# Editing a nanobody against a Dermacoccaceae UVR domain-containing protein

The starting design is a 126-residue nanobody that sits mainly along one helix of its target, a UVR domain-containing protein from Dermacoccaceae. All structures and binding outcomes here are computed predictions, not measurements.

Target sequence: MELEETLAQLRAALNEAMHDRDQPAVMALRTAISALQNAAAVPADGRGGSIEESPSGAGATDVPRHELTPHEVQFIIETEVDLREAEAASCERLGQHERAERLRAEADALAPWTT

Starting binder sequence: QVQLVESGGGLVQPGGSLRLSCAASGFDFNVYVMNWVRQPPGKGLEWVSGINGIRGFKTYADSVEGRFTIIRDNDKKMVYLQMTSLKTEDTAVYYCAKDLPYGFLTREELEEAVSEGQGTQVTVSS

A model of the two together, with the target as the first chain:
């Protein structure tokens, strides 16, 4: 699934979660959208490196961005789910059942975009 | 303390194969995305591949896709990089790294991520 279609779907789901006051879904969807947007901001020839911010006054926003492939979009979302599931399991081992439940609800909110 | 020990590097001819290993200790291995990062001679660090903790979803840099395979064994706390069809441009010191964010990394973040290991040298030469 292409990046812009995925973002549109996530934003629509976020709007619904906000109306439903579903805080775990709101948290998860905001985080996934941010992760995708941050990854898409990487310059095409500078992936993984730091880029010093330009001084003001330049039209510097024209730098070509790295075009995320459908596989990269998928990896980012899968990782957000995986992190939450792994942390929930850790919380269960520590007896933190309420936090584990919240983390699983967060992962469930992202499940429609995973395989 | 976190320890990442890379091994399996060596000298190989173009077209050859190698399998790198990374032994991890000192952290909850199953929670973290694990990565391979390399540093070619005279160049900066370059991300190669990543694999998430439980689901095992894999991703690769374009330059290695189809030639390299990342593998993890959560029971043994090991990460591997199976490399095939090696090219001279694959010559580098290879590091495994814990929990690299996808996207922008500062020099400090890259150096911190690989600071827990010595790396393993891969040299692809005729």
């Amino acid at each position: 699934m292409e990046l812009e279609e995925t973002l549109a779907q996530l934003r629509a789901a976020l709007n619904e979660a906000m109306h439903d006051r579903d805080q775990p879904a709101v948290m998860a969807l905001r985080t996934a959208i941010s992760a995708l947007q941050n990854a898409a901001a990487v310059p095409a020839d500078g992936r993984g490196g730091s880029i010093e911010e330009s001084p003001s006054g330049a039209g510097a926003t024209d730098v070509p961005r790295h075009e995320l492939t459908p596989h990269e979009v998928q990896f980012i979302i899968e990782t957000e789910v995986d992190l939450r599931e792994a942390e929930a399991a850790s919380c269960e081992r520590l007896g933190q059942h309420e936090r584990a439940e919240r983390l699983r609800a967060e992962a469930d909110a992202l499940a429609p975009w995973t395989t | 303390q976190v320890q990442l020990v890379e091994s399996g590097g060596g000298l190989v001819q173009p077209g050859g194969s190698l399998r790198l290993s990374c032994a991890a200790s000192g952290f909850d291995f199953n929670v973290y995305v694990m990565n391979w990062v390399r540093q070619p001679p005279g160049k900066g660090l370059e991300w190669v591949s990543g694999i998430n903790g439980i689901r095992g979803f894999k991703t690769y840099a374009d330059s290695v896709e189809g030639r390299f395979t990342i593998i993890r064994d959560n029971d043994k706390k090991m990460v591997y990089l199976q490399m095939t069809s090696l090219k001279t441009e694959d010559t580098a010191v290879y590091y495994c790294a814990k929990d690299l964010p996808y996207g922008f990394l500062t020099r400090e973040e890259l150096e911190e991520a690989v600071s827990e290991g010595q790396g393993t040298q891969v040299t692809v030469s005729s």

Numbering runs sequentially along each chain, with no antibody scheme. The binder's second variable loop supplies much of the interface. Its R55 forms salt bridges with target E78 and E85, while the backbone of binder residues 53 to 55 hydrogen-bonds to target D82. Binder F57, T59 and Y102 gather around target F75. Farther out, binder D28 pairs with target R93, and binder F104 and L105 reach the target stretch from V42 to I51.

## Variant 1: N52Y

Computed binding goes down sharply with N52Y. The asparagine rests against target D82, right beside the binder's backbone hydrogen bonds to that residue. With tyrosine, the binder has no reliable placement, so crowding by the large ring is only a plausible explanation.

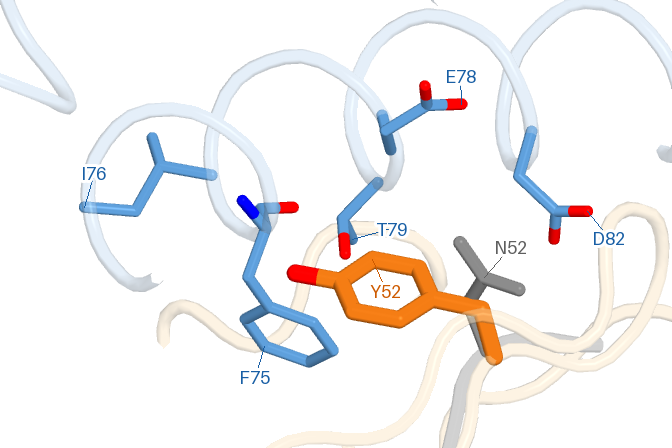
N52Y is laid onto the earlier pose, with the old side chain gray, the new one orange, and target residues including F75, T79 and D82 blue. Throughout, dashed lines are the polar contacts of just the one model drawn; the description keeps to bonds found in a majority of the models.

## Variant 2: R55Y

R55Y sends computed binding far down. Arginine bridges target E78 and E85 and lies across target V81 and D82. The variant's pose is uncertain, but a neutral ring cannot form those salt bridges, which probably matters on such an acidic surface.

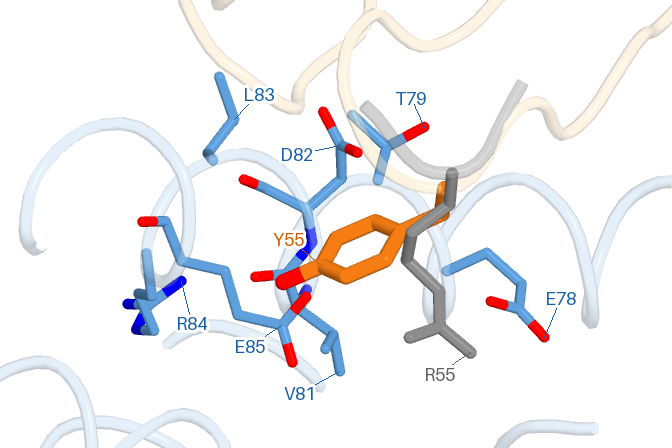
R55Y is overlaid on the earlier pose near target E78, V81, D82 and E85.

## Variant 3: F57L

With F57L, computed binding goes down. Phenylalanine spans target H71, Q74, F75 and E78, about two helical turns. Leucine may cover this patch less well than a flat ring, although the pose is too uncertain to assign new contacts.

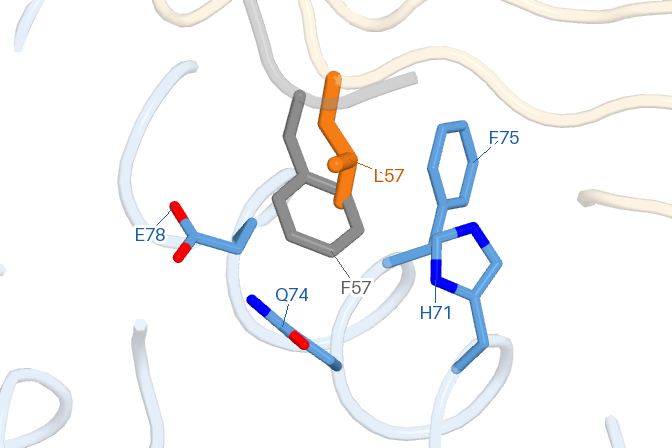
F57L is shown with target H71, Q74, F75 and E78.

## Variant 4: N52H

N52H brings a large drop in computed binding. The compact amide against target D82 becomes a ring, and no dependable pose emerges. As with tyrosine, the shape may be a poor fit.

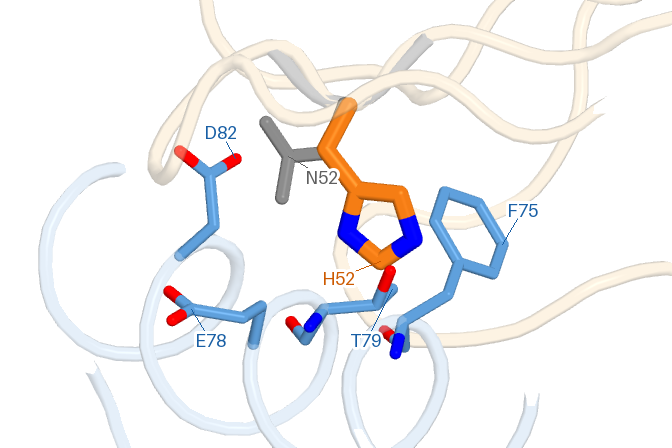
N52H is placed on the earlier pose beside target F75, E78, T79 and D82.

## Variant 5: L105P

Computed binding goes up sharply with L105P. Leucine touches target G48, whereas proline has no lasting target contact. The binder shifts: its V31 meets target E87, its V33 meets target F75, and its N52 hydrogen-bonds to target T79. Binder Y102 meanwhile lets go of target E72. Proline restricts the backbone, so it may favor a loop shape that seats the rest of the binder better. L105P is carried forward.

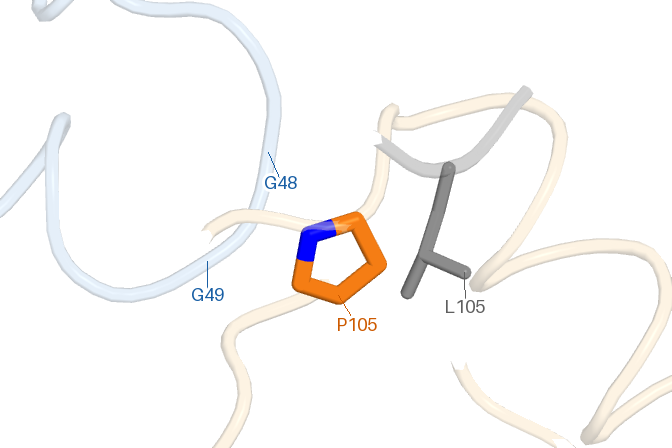
L105P appears beside target G48 and G49.

## Variant 6: F57M

Against the new best design so far, F57M takes computed binding steeply down. Methionine reaches the same target residues as phenylalanine: H71, Q74, F75 and E78. However, the pose moves. Binder N52 trades its packing against target T79 and D82 for target F75, binder V31 leaves target E87, and binder Y102 regains target E72. The rigid ring may position the binder in a way that a flexible chain cannot.

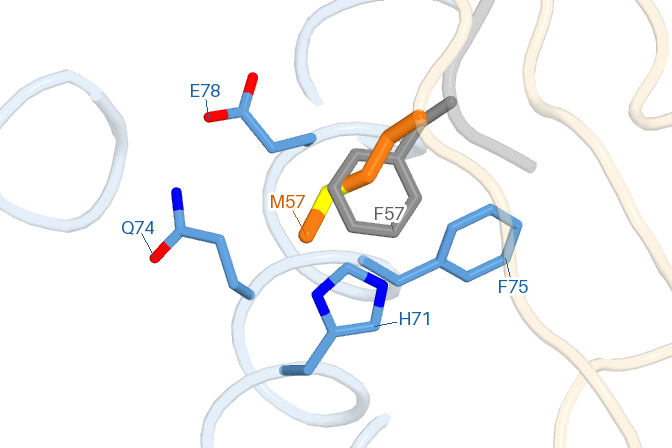
F57M is drawn among target H71, Q74, F75 and E78.

## Variant 7: Y102R

Y102R lowers computed binding. Tyrosine lies against target A35, F75, I76 and T79 and hydrogen-bonds to target E80. Arginine keeps only E80, forming a salt bridge, and binder N52 loses its hydrogen bond to target T79. The charge pair apparently does not repay the lost nonpolar packing.

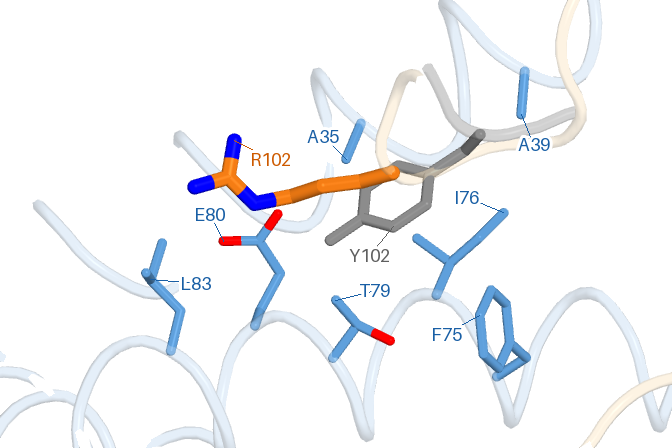
Y102R is shown with target residues including A35, F75, I76, T79 and E80.

## Variant 8: R107K

Computed binding holds about level with R107K. Arginine only grazes target G48, and lysine makes no persistent contact. Swapping positive side chains at the rim seems to matter little, and the edit is not kept.

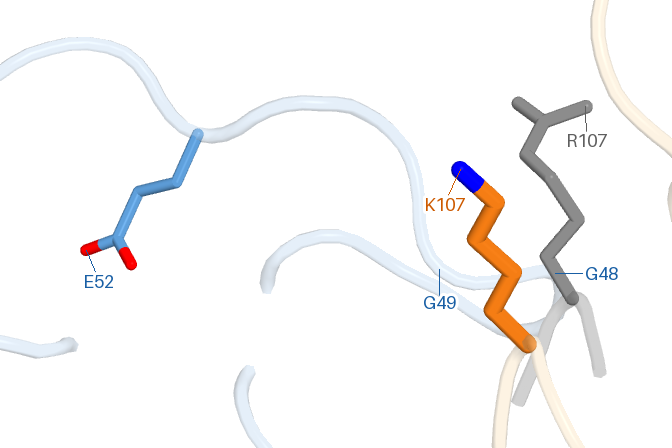
R107K appears near target G48, G49 and E52.

## Variant 9: N52D

N52D drives computed binding far down. In the best design so far, asparagine hydrogen-bonds to target T79 and nestles against T79 and D82. Aspartate yields no trustworthy pose. It is nearly the same size, but lacks the amide's hydrogen-bond donor and probably repels target D82, so bulk alone cannot explain this position's sensitivity.

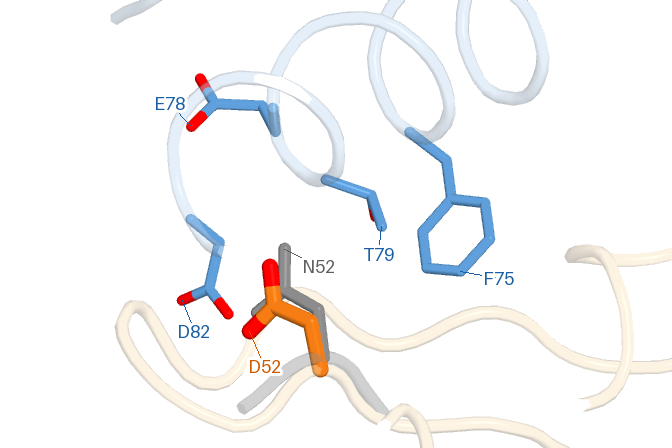
N52D is laid onto the earlier pose with target F75, E78, T79 and D82.

## Variant 10: G103P

With G103P, computed binding goes up. Glycine merely brushes target A39, while proline settles against target L68 and E72. Binder Y102 gains target E72 but gives up A35, T79 and the hydrogen bond to E80, and binder N52 picks up target F75. Both the added packing and a stiffer loop may contribute. G103P joins L105P in the best design so far.

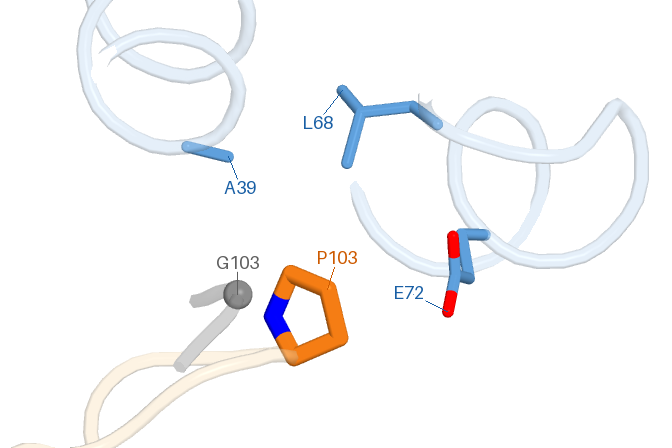
G103P is drawn with target A39, L68 and E72.

## Variant 11: Y102P

Computed binding falls steeply with Y102P. Tyrosine covers target E72, F75 and I76, but proline reaches only F75. Binder V33 and N52 also lose target F75. Gains between binder D28 and target R93, and between binder F104 and target E72, do not make up for this. This loop position seems to need the broad ring more than backbone rigidity.

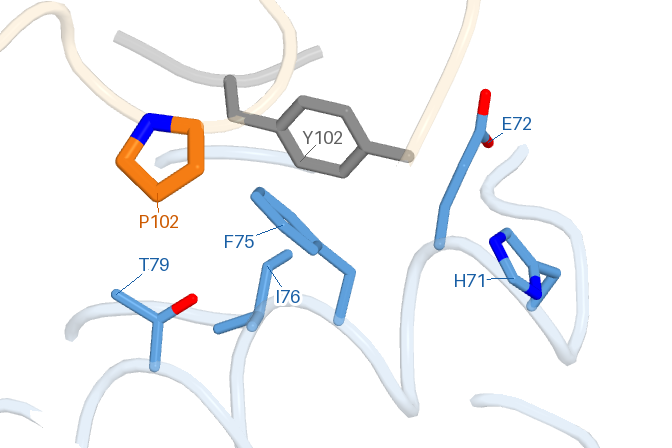
Y102P is shown alongside target H71, E72, F75, I76 and T79.

## Variant 12: G56K

G56K moves computed binding up. Glycine and lysine both only skim target D82, so the contacts do not explain the gain. Longer-range attraction between lysine and the acidic helix is one possibility. G56K is kept along with both prolines.

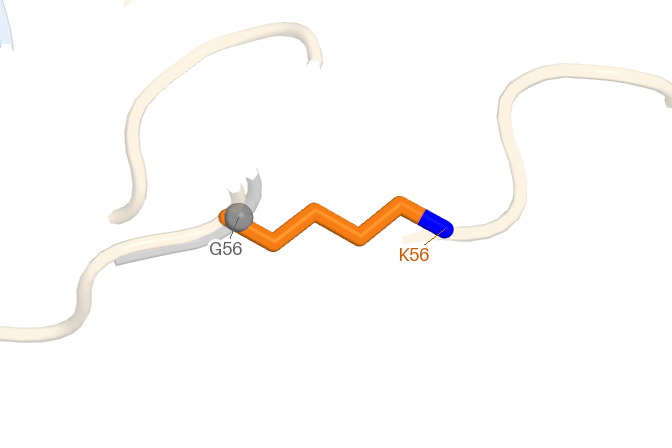
G56K is shown with no target residue close enough to draw.

## Variant 13: N52L

N52L pulls computed binding down by a large margin. Leucine touches target F75 and E78 as well as T79 and D82, but cannot make asparagine's hydrogen bond to T79. Binder V33 loses target F75, binder D28 loses its hydrogen bond to target S90, and binder I54 swaps packing against target E85 for D82. Taken together, the edits at position 52 suggest a need for a small, neutral, polar side chain.

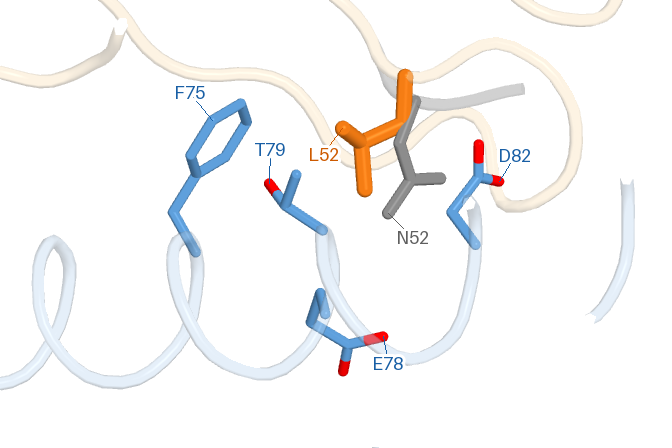
N52L sits among target F75, E78, T79 and D82.

## Variant 14: T59V

Computed binding goes down with T59V. Both side chains rest on target F75, but contacts disappear elsewhere: binder D28 with target S90, binder V31 with target A86, and binder P103 with target E72. Replacing the hydroxyl with a methyl may subtly alter the seating, though the local contact gives no clear reason.

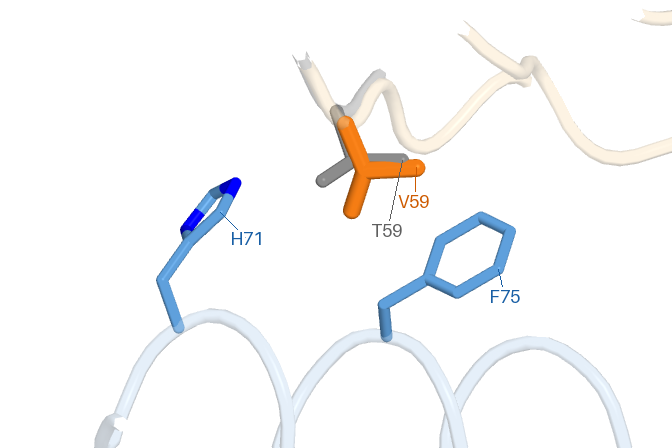
T59V appears next to target H71 and F75.

## Variant 15: F57L with G56K, G103P and L105P present

On this background, F57L lowers computed binding. Leucine retains target F75 and E78 but misses H71 and Q74, and binder N52 no longer packs against target T79. Alongside the methionine result, this suggests that both the reach and the shape of phenylalanine count.

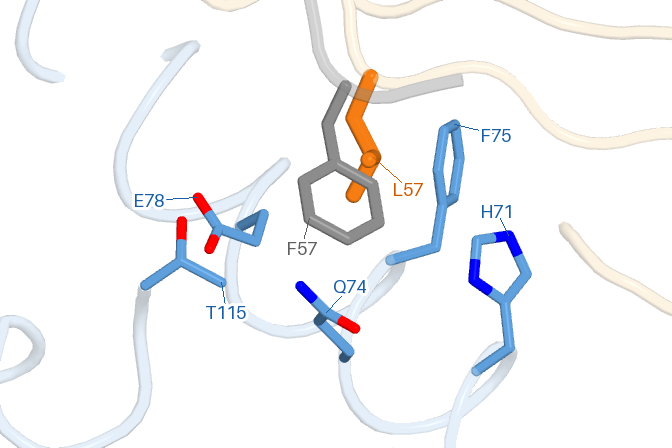
F57L is drawn with target H71, Q74, F75, E78 and T115.

## Variant 16: P103F

P103F brings computed binding down. Proline contacts target L68 and E72, whereas phenylalanine leaves L68 and covers target E72, F75 and I76, the patch that binder Y102 occupies. That tyrosine loses target E72 and returns to target A35, T79 and E80. The two rings may compete for space, and losing proline's constraint could also cost something, consistent with glycine ranking below proline here.

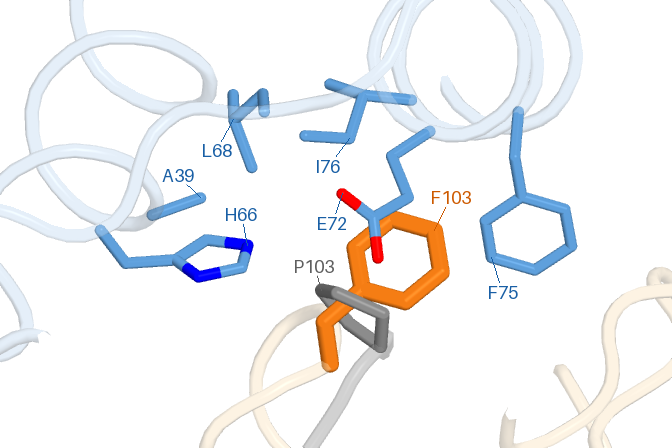
P103F is shown with target residues including L68, E72, F75 and I76.

## Variant 17: V33S

Computed binding goes far down with V33S. Valine leans on target F75, while serine holds no consistent target contact. Binder N52 also loses both its hydrogen bond and its packing with target T79. Valine probably helps bury the target's ring and supports that polar contact.

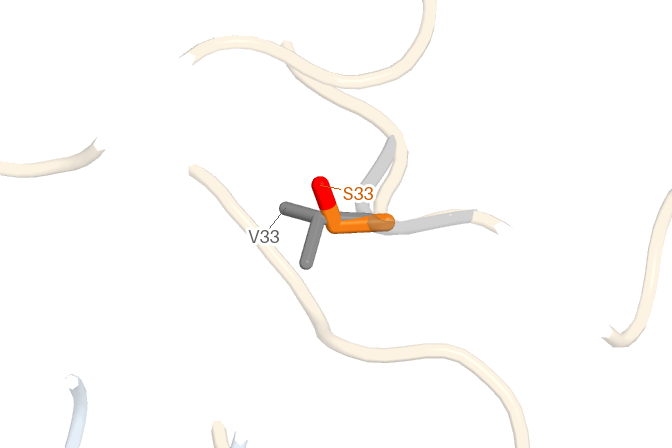
V33S is shown with the old binder laid onto the new pose and no target residue near enough to draw.

## The final design

The best design overall is variant 12, which carries G56K, G103P and L105P. Its computed binding is far above that of the start, and its interface is predicted with confidence.

Final binder sequence: QVQLVESGGGLVQPGGSLRLSCAASGFDFNVYVMNWVRQPPGKGLEWVSGINGIRKFKTYADSVEGRFTIIRDNDKKMVYLQMTSLKTEDTAVYYCAKDLPYPFPTREELEEAVSEGQGTQVTVSS

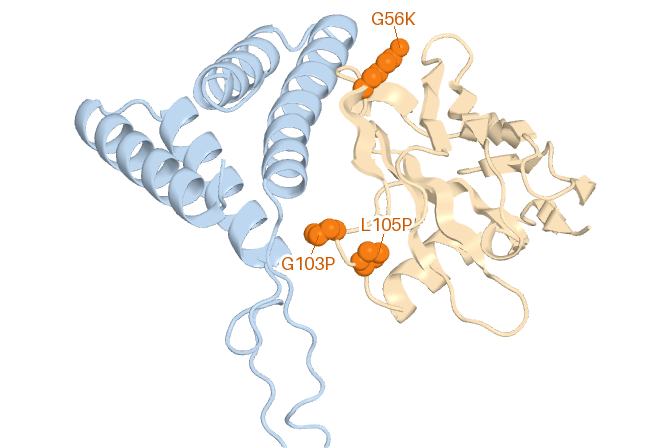
The whole final complex shows the target in pale blue and the binder in pale orange, with the G56K, G103P and L105P side chains as orange spheres.

## What this target wants from a binder

The predictions favor a binder that matches two neighboring surfaces of one helix. Around target F75, they favor close packing from aromatic binder residues F57 and Y102, supported by the small branched V33 and T59. Along the acidic stretch, they favor binder R55 pairing with target E78 and E85, backbone hydrogen bonds from binder residues 53 to 55 to target D82, and the neutral amide of binder N52 at target T79.

Around this core, the predictions prefer prolines at binder positions 103 and 105, possibly for loop shape, and lysine over glycine at 56, while 107 accepts arginine or lysine. They disfavor rings, negative charge or leucine at binder position 52, tyrosine at 55, loss of the aromatic rings at 57 and 102, serine at 33, valine at 59, and phenylalanine in place of proline at 103. Touching the same target residues, or even more of them, is not enough to preserve predicted binding.